Target sequence, from a phage tail protein: MGKIPQGILGSLSGKVGSIIGGSWKGIDYIRIKPASVANPRTEGQVNQRNKFTITLEYLQATKDFIKIGYKSFATKKTEFNAAMSYVLNNAVGGVAPNFTIDYSLALLSRGGLSGVLNGTTDLTNAGQVSFGWGDNSAEGNANATDKAMVLVYNPSKKESISILDGADRTVGSQVVTIPGTYAGDAVELFMAFVSADGTQVSNSVYLGSGTAA

Starting binder sequence, a 75-residue helical miniprotein: SEEEEEEENRRQQDELISYMQEYVDLAEDPNTTAEQYLALIEKVARLRGRVKNEELKQNADAFMVKIMRAFEAAQ

Computed backbone of the complex, before any changes:
Amino acid sequence: MGKIPQGILGSLSGKVGSIIGGSWKGIDYIRIKPASVANPRTEGQVNQRNKFTITLEYLQATKDFIKIGYKSFATKKTEFNAAMSYVLNNAVGGVAPNFTIDYSLALLSRGGLSGVLNGTTDLTNAGQVSFGWGDNSAEGNANATDKAMVLVYNPSKKESISILDGADRTVGSQVVTIPGTYAGDAVELFMAFVSADGTQVSNSVYLGSGTAA
Amino acid sequence: SEEEEEEENRRQQDELISYMQEYVDLAEDPNTTAEQYLALIEKVARLRGRVKNEELKQNADAFMVKIMRAFEAAQ
Repeated sequence: MGKIPQGILGSLSGKVGSIIGGSWKGIDYIRIKPASVANPRTEGQVNQRNKFTITLEYLQATKDFIKIGYKSFATKKTEFNAAMSYVLNNAVGGVAPNFTIDYSLALLSRGGLSGVLNGTTDLTNAGQVSFGWGDNSAEGNANATDKAMVLVYNPSKKESISILDGADRTVGSQVVTIPGTYAGDAVELFMAFVSADGTQVSNSVYLGSGTAA
Repeated sequence: SEEEEEEENRRQQDELISYMQEYVDLAEDPNTTAEQYLALIEKVARLRGRVKNEELKQNADAFMVKIMRAFEAAQ
């Protein structure tokens, strides 16, 4: 892969202009963007200023979870499309240029299965996150055999670690091994349940942030 | 009408999101080629040309920059 003179737009202008523009305004906008867009620091600020970009990064990193968590909303859209629409409309806060995701509202799972009772997390052991919960299998439509879904999102690395068919609801705990490279990073912690036959999910719950050990 | 414009903007937002789904699928597949990213850029550019809502134009533009970086890395 060769270097692109004058940044990405300079080298692509001929082919990209032919492919994405011809006379399309969006392509002209990209081709004439200031050199400041090629600056990595300015580029990072532009990415943070766009609510679609921060939402895309979040849902790309958590896509396996939302494929289960949004199944019931995927009749005319994909799970990803349903999740993207929901998070954009309900969980993006702030104003340009400082959009952020409110993780307490940014559901990774939406459904009518009984949710997480008294969820807890413990990050004190290096290389792992421990999730805990109470056994509510005698309440609502909860079943003893519902499987825990747990997720550790690392926003600085734009990736996640998850278990999607974890311990039974009645077990009350699940440990997730995380990469050693996460040590010192802030992580965002989520949990939900899925029925053993995979047909029902709970709403996810945000269990807070912590520092990976 | 305003109602018709809101409905069209909603459809165009959904179309943009579907291209973001395609991007996620392409980025995950180790066999994805640069030509596949260019094809996706073309789809987003054609949508962008039909969009009247300024916020949606800006979102499409930012997304095309993201795809262009993936294209550069795949060459």

The site centres on a hydrophobic patch formed by target F52, L56, F80 and M84, bordered by polar and charged target residues such as N50, K51, K63, K77 and T78. Binder helices 1 and 3 cover this surface, and helix 3 also reaches target L12 and I30. All structures and outcomes here are computed predictions for the interface, not measurements. Each variant is built on and compared with the template, the best design so far.

## Variant 1: L16→K + E72→Q

Binder L16 in helix 1 rests on target F52, while E72 in helix 3 has no stable partner. The pair is predicted to be strongly affinity-reducing. No reliable bound arrangement emerges, possibly because lysine brings a charge to the hydrophobic patch.

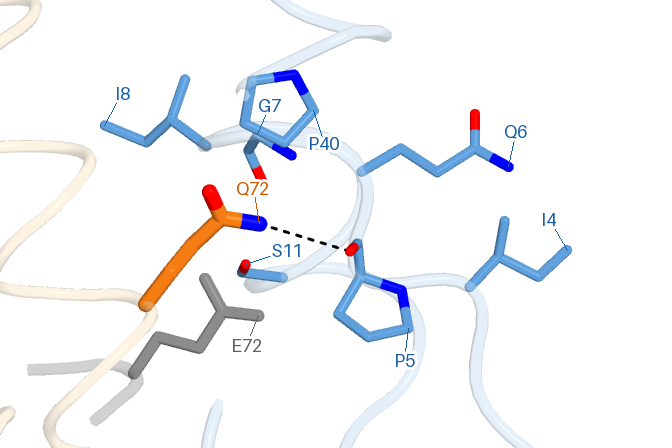
E72→Q near target Q6, I8 and P40, with the old side chain gray, the new one orange and target residues blue. Here and below, any dashes link polar atoms that lie close in one sampled model; some don't hold up in repeat predictions, and the text doesn't count them.

## Variant 2: Q13→K + A62→N

Binder Q13 in helix 1 touches target F52, and A62 in helix 3 touches target N50. The modelled hold on the target becomes much looser. Both contacts survive a shift in pose, binder K13 hydrogen-bonds to target N89, and binder M68 reaches target Y29, so the contacts do not explain the loss.

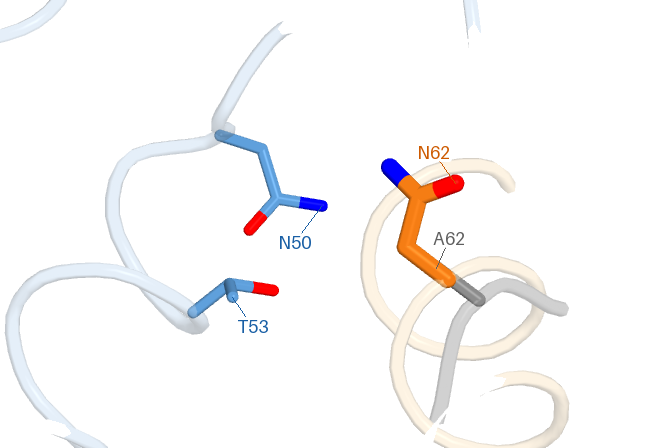
A62→N beside target N50 and T53.

## Variant 3: M20→Q + F63→Y

Binder M20 in helix 1 spans target F52, L56, F80 and M84, and F63 in helix 3 meets target L56. With these mutations, we expect far looser binding. The complex cannot be placed with confidence. Both changes add polar groups at a nonpolar surface, and either could be responsible.

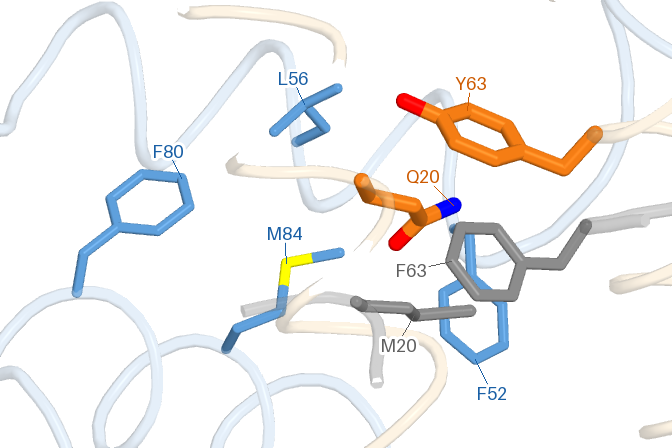
M20→Q + F63→Y with target F52, L56, F80 and M84.

## Variant 4: Y23→L + D61→S

Binder Y23 in helix 1 grazes target L56 and Q60, while D61 in helix 3 makes no lasting contact. Our model suggests that the pair severely hinders recognition. It yields no dependable pose, a result these sparse contacts do not account for.

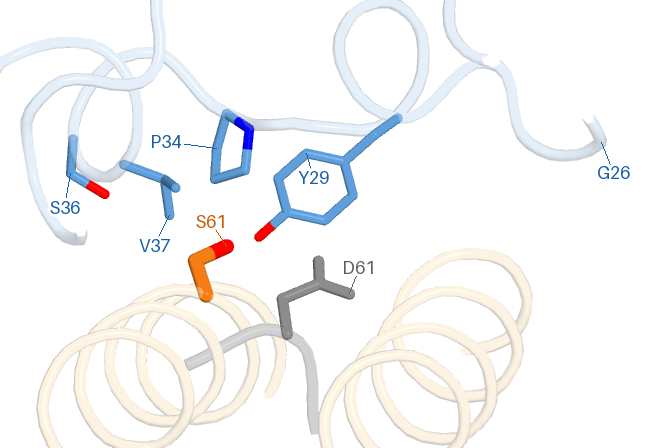
D61→S near target Y29, P34 and S36.

## Variant 5: R46→E + M68→Y

Binder R46 in helix 2 lacks a steady partner, and M68 in helix 3 lies against target L12 and I30. The variant is predicted to bind about as strongly as the template and is not adopted. In a shifted pose, binder Y68 meets target Y29, K33, P34 and V37, and helix 2 reaches target I32. The new packing may simply offset the old.

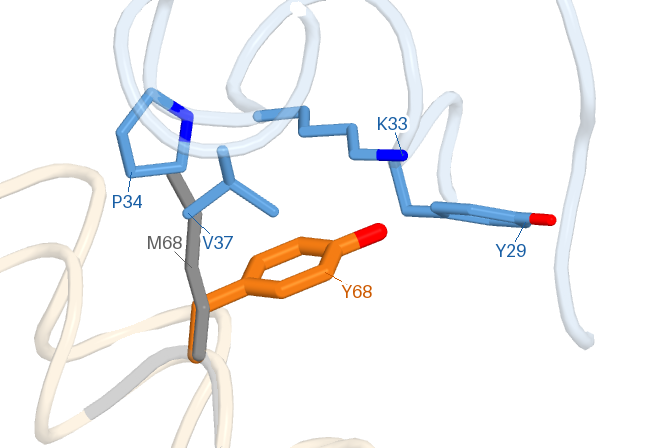
M68→Y with target Y29, K33, P34 and V37, the old binder overlaid on the new pose.

## Variant 6: L56→M + F63→R

In helix 3, binder L56 brushes target F52, and binder F63 sits on the target's own L56. After mutation, the binder is expected to hold on far more loosely than the template. No credible pose is found, plausibly because charged arginine suits the hydrophobic patch poorly.

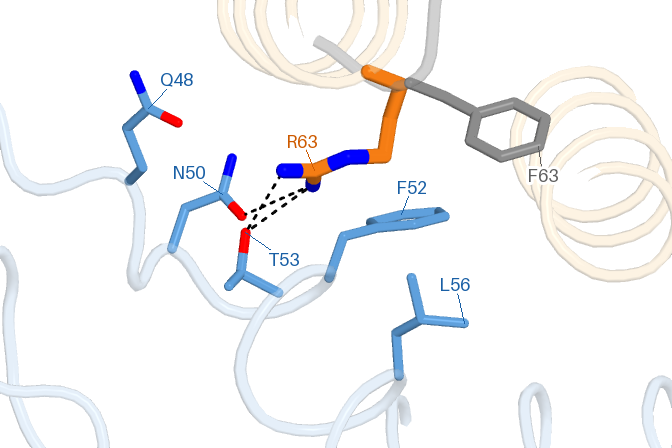
F63→R among target N50, F52, T53 and L56.

## Variant 7: D14→G + A27→R

In helix 1, binder D14 forms a salt bridge with target K77, and binder A27 just reaches target Q60. The computed effect is strongly affinity-reducing. The bridge disappears, binder R27 gains no firm contact, and the binder shifts to touch target Y29, I32 and P34. Glycine may destabilize the helix, so the lost bridge need not be the cause.

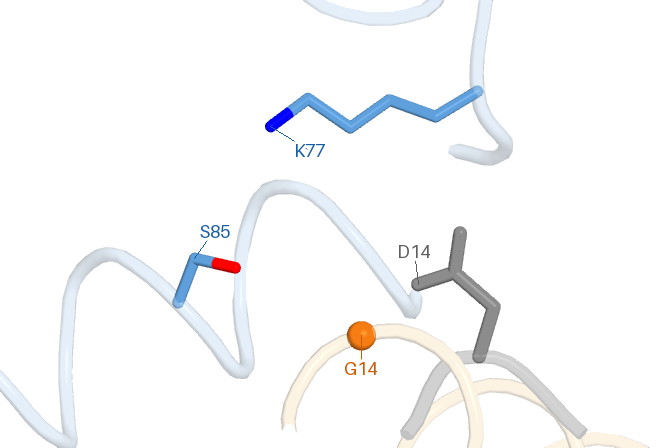
D14→G near target K77 and S85.

## Variant 8: E28→W + R48→A

Binder E28 in helix 1 lies against target K63, near the like charge of target D64, while R48 in helix 2 has no regular contact. The predicted hold is looser. Binder W28 keeps the contact with target K63 and hydrogen-bonds to the backbone of target Q60 as the pose moves. Losing an acid beside the lysine may outweigh that bond.

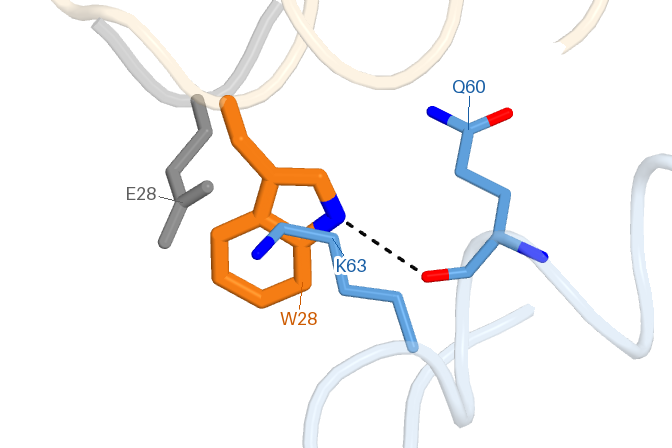
E28→W beside target Q60 and K63.

## Variant 9: M20→G + Q21→K

Binder M20 covers the hydrophobic patch, and its neighbour Q21 hydrogen-bonds to target T78 and leans on target F80. Introducing both mutations gives much looser predicted binding. The bound geometry becomes uncertain. Glycine removes side-chain packing and may weaken helix 1, while lysine may be a poor partner for target T78.

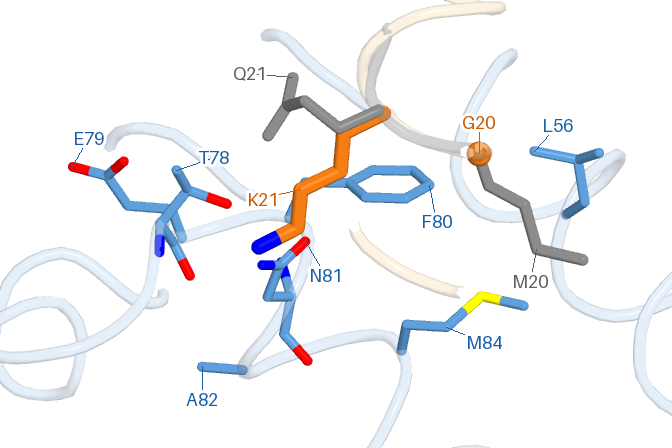
M20→G + Q21→K with target L56, T78, F80 and M84, the variant overlaid on the earlier pose.

## Variant 10: Q58→E + M68→R

In helix 3, binder Q58 skims target N50, and binder M68 contacts target L12 and I30. Our model suggests that the pair enhances recognition, and this variant becomes the template.

Binder R68 stays against target I30 and hydrogen-bonds to its backbone, and the adjusted pose brings binder I41 onto the same residue. Arginine may suit this edge because it combines a nonpolar stem with a hydrogen-bonding tip. Binder E58 still only skims target N50, but its contribution cannot be separated.

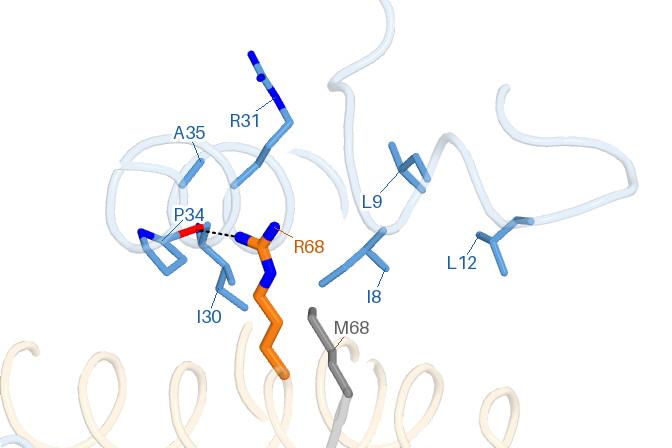
M68→R near target L12, I30 and R31.

## Variant 11: Q21→E + V65→A

Binder Q21 engages target T78 and F80, while V65 in helix 3 lightly touches target P34. The variant is predicted to bind more strongly than the template, and both mutations are carried forward.

Binder E21 keeps the hydrogen bond to target T78 and adds packing against it, while binder A65 has no steady contact. With the change in pose, binder D14 gains a backbone hydrogen bond with target N81, and binder R69 pairs with target E43, although helix 1 loses some packing on target F52 and F80. A carboxylate may accept the threonine's hydrogen bond better, or the smaller alanine may let the binder resettle.

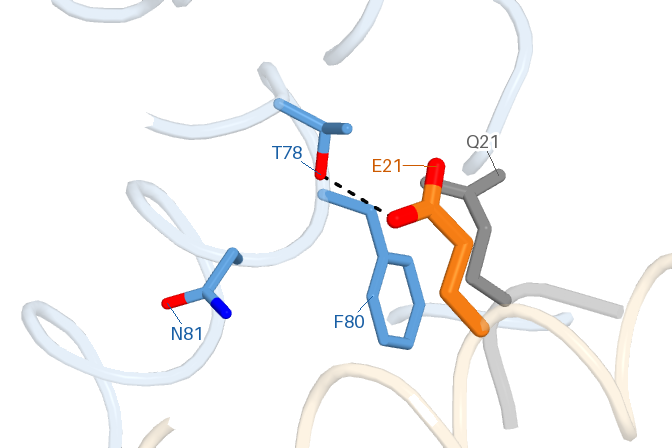
Q21→E with target T78, F80 and N81.

## Variant 12: N59→L + Q75→Y

Binder N59 in helix 3 hydrogen-bonds to target N50 and touches target F52, and the binder's terminal Q75 bonds to the backbone of target R31. The mutated binder is modelled as holding on far more loosely. Leucine retains the packing but cannot make the side-chain hydrogen bond, and tyrosine finds no stable partner. Binder A62 also leaves target N50, and binder K66 loses a salt bridge to target E43. These lost contacts probably contribute.

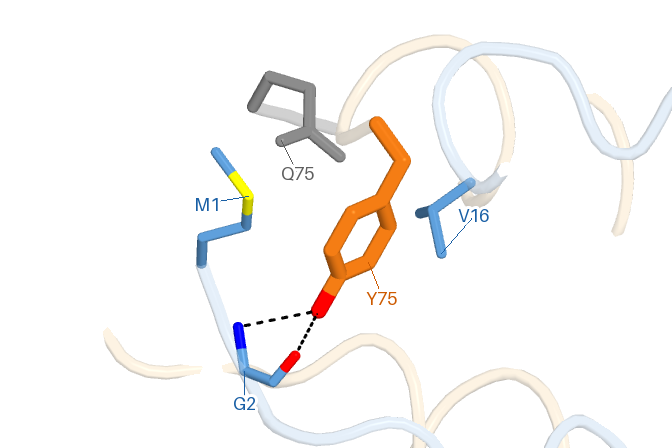
Q75→Y with target M1, G2 and V16, the old binder overlaid on the new pose.

## Variant 13: Q13→M + E58→Q

Binder Q13 lies against target F52, and binder E58, here returned to glutamine, grazes target N50. The pair is predicted to be affinity-reducing. Local contacts change little, but the binder shifts, and its D14, M20 and Y23 lose contacts with target N81, M84 and L56, respectively. Poorer seating of helix 1 is a plausible cause.

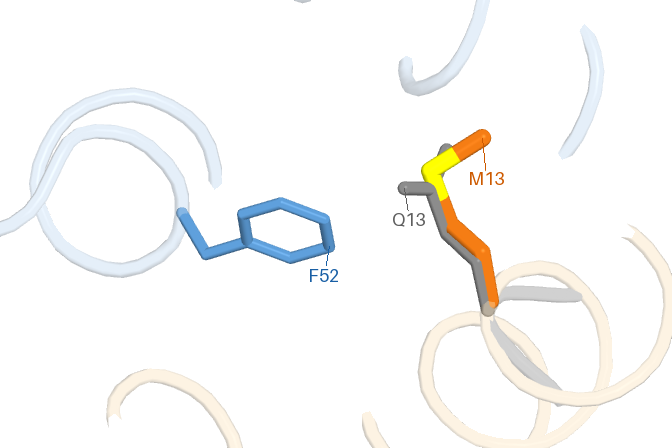
Q13→M beside target F52, the old binder overlaid on the new pose.

## Variant 14: M20→A + E28→D

Binder M20 now touches target F52, L56 and M84, and binder E28 forms a salt bridge with target K63. The computed hold is tighter, making this the new template.

Binder A20 still meets target F52 and L56, and binder D28 preserves the bridge. In the altered pose, binder I17 trades target F80 for F52, while binder Q13 leaves that ring to touch target L88 and hydrogen-bond to target N89. The shorter side chains may let helix 1 seat better. Alanine is both nonpolar and helix-favoring, which may distinguish it from the glutamine and glycine tried earlier.

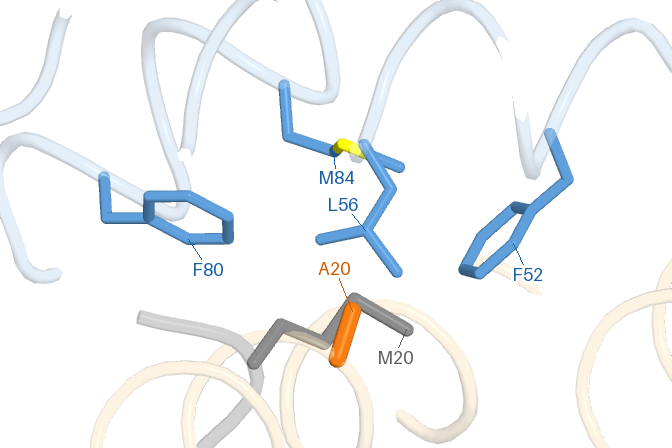
M20→A with target F52, L56, F80 and M84.

## Variant 15: L38→A + R69→T

Binder L38 in helix 2 rests on target I27 and I30, and R69 in helix 3 now only brushes target N47. With these mutations, we expect roughly steady binding, and the template stays. The binder moves so that its A38 and F71 meet target W24, perhaps compensating for the lost leucine packing.

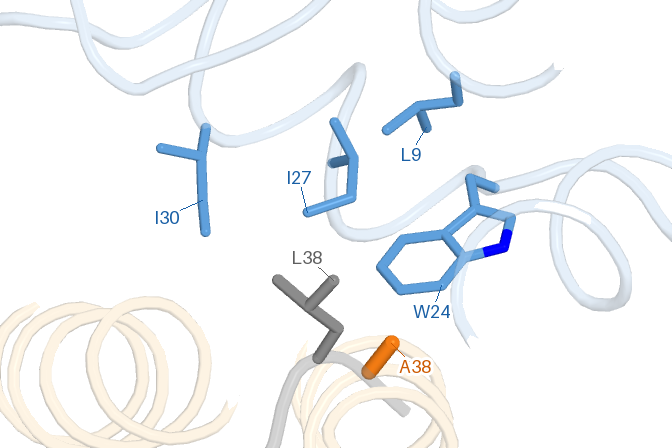
L38→A near target L9, W24, I27 and I30.

## Variant 16: A45→T + D61→T

Binder A45 in helix 2 contacts target Y29, and binder D61 now contacts target P34. Our model suggests that the pair has little effect on recognition, and it is not retained. Neither threonine keeps a stable contact, and packing on target I30 and L88 is also reduced. These peripheral contacts appear dispensable.

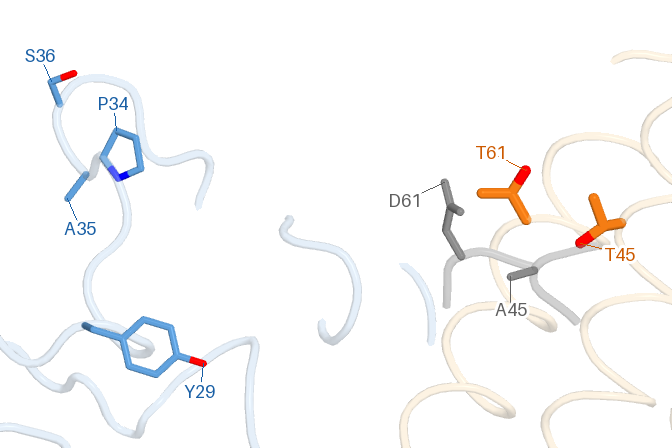
A45→T + D61→T with target Y29, P34, A35 and S36.

## Variant 17: E21→G + R68→K

Binder E21 hydrogen-bonds to target T78 and N81 and lies against target F80, while binder R68 touches target I30. The variant is predicted to bind about as strongly as the template, which is kept. Glycine makes only glancing contacts, lysine has no steady partner, and binder D14 loses its bridge to target K77. The contacts do not explain this tolerance, which cautions against treating any of them as essential.

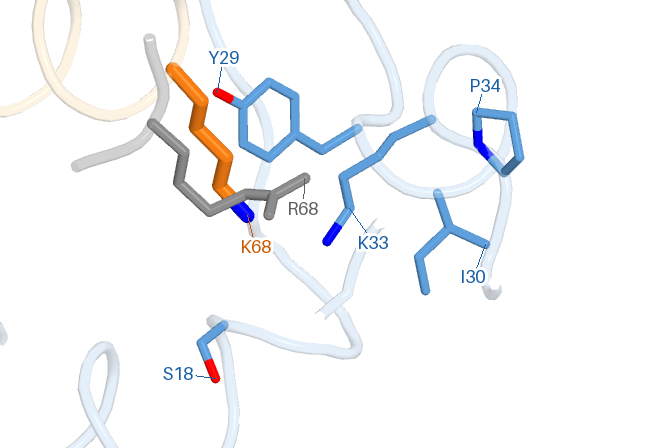
R68→K near target Y29, I30, K33 and P34.

## Variant 18: L16→F + F63→Y

Binder L16 and F63 both contact target F52, and the latter also meets target L56. After mutation, the binder is expected to hold on far more loosely than the template. The new rings keep these partners, but the pose shifts. Binder Q13 loses its bond to target N89, binder K66 loses a salt bridge to target E57, and binder R68 approaches the like charge of target K33. Extra bulk or a buried hydroxyl at the centre may disturb the rim.

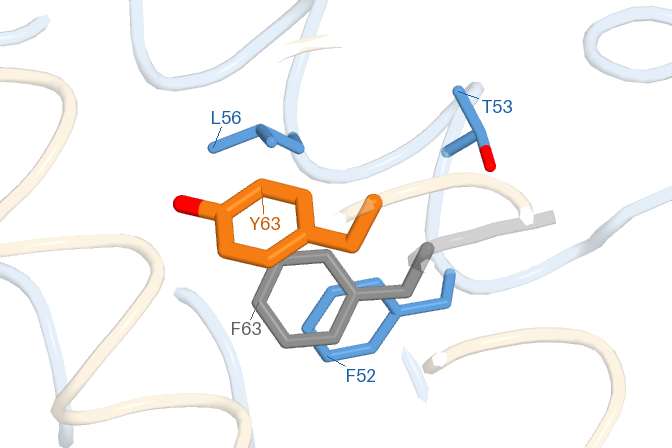
F63→Y with target F52, T53 and L56.

## The best design and what the target favors

Variant 14 is the best overall, with a confidently modelled interface and far better predicted binding than the start. It carries M20→A + Q21→E + E28→D + Q58→E + V65→A + M68→R.

Final sequence: SEEEEEEENRRQQDELISYAEEYVDLADDPNTTAEQYLALIEKVARLRGRVKNEELKENADAFMAKIRRAFEAAQ

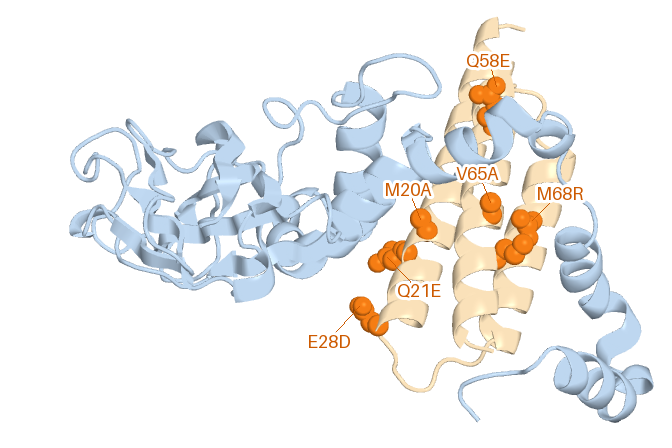
The final complex, with the target pale blue, the binder pale orange and side chains that differ from the start as orange spheres.

The predictions favor a closely fitted nonpolar centre, with binder L16, I17, A20, V24 and F63 covering target F52, L56, F80 and M84, and binder Y23 alongside. A small, helix-favoring side chain suffices at position 20. Around this centre, they favor hydrogen-bonding amides at binder positions 13 and 59, facing target N89 and N50. The preferred design also matches charges, with binder D14, D28, E55 and K66 opposite target K77, K63, K51 and E57, although the first of these bridges can be lost without evident cost. Binder E21 and R68 arrive in improved variants but appear replaceable, and positions 38, 45 and 69 also tolerate change.

The predictions disfavor charged or bulkier residues at binder positions 16 and 63, glutamine or glycine at 20, glycine at 14, tryptophan at 28, and loss of the amides at 13 and 59. Because every mutation is tested with a partner, these preferences for individual positions remain inferences.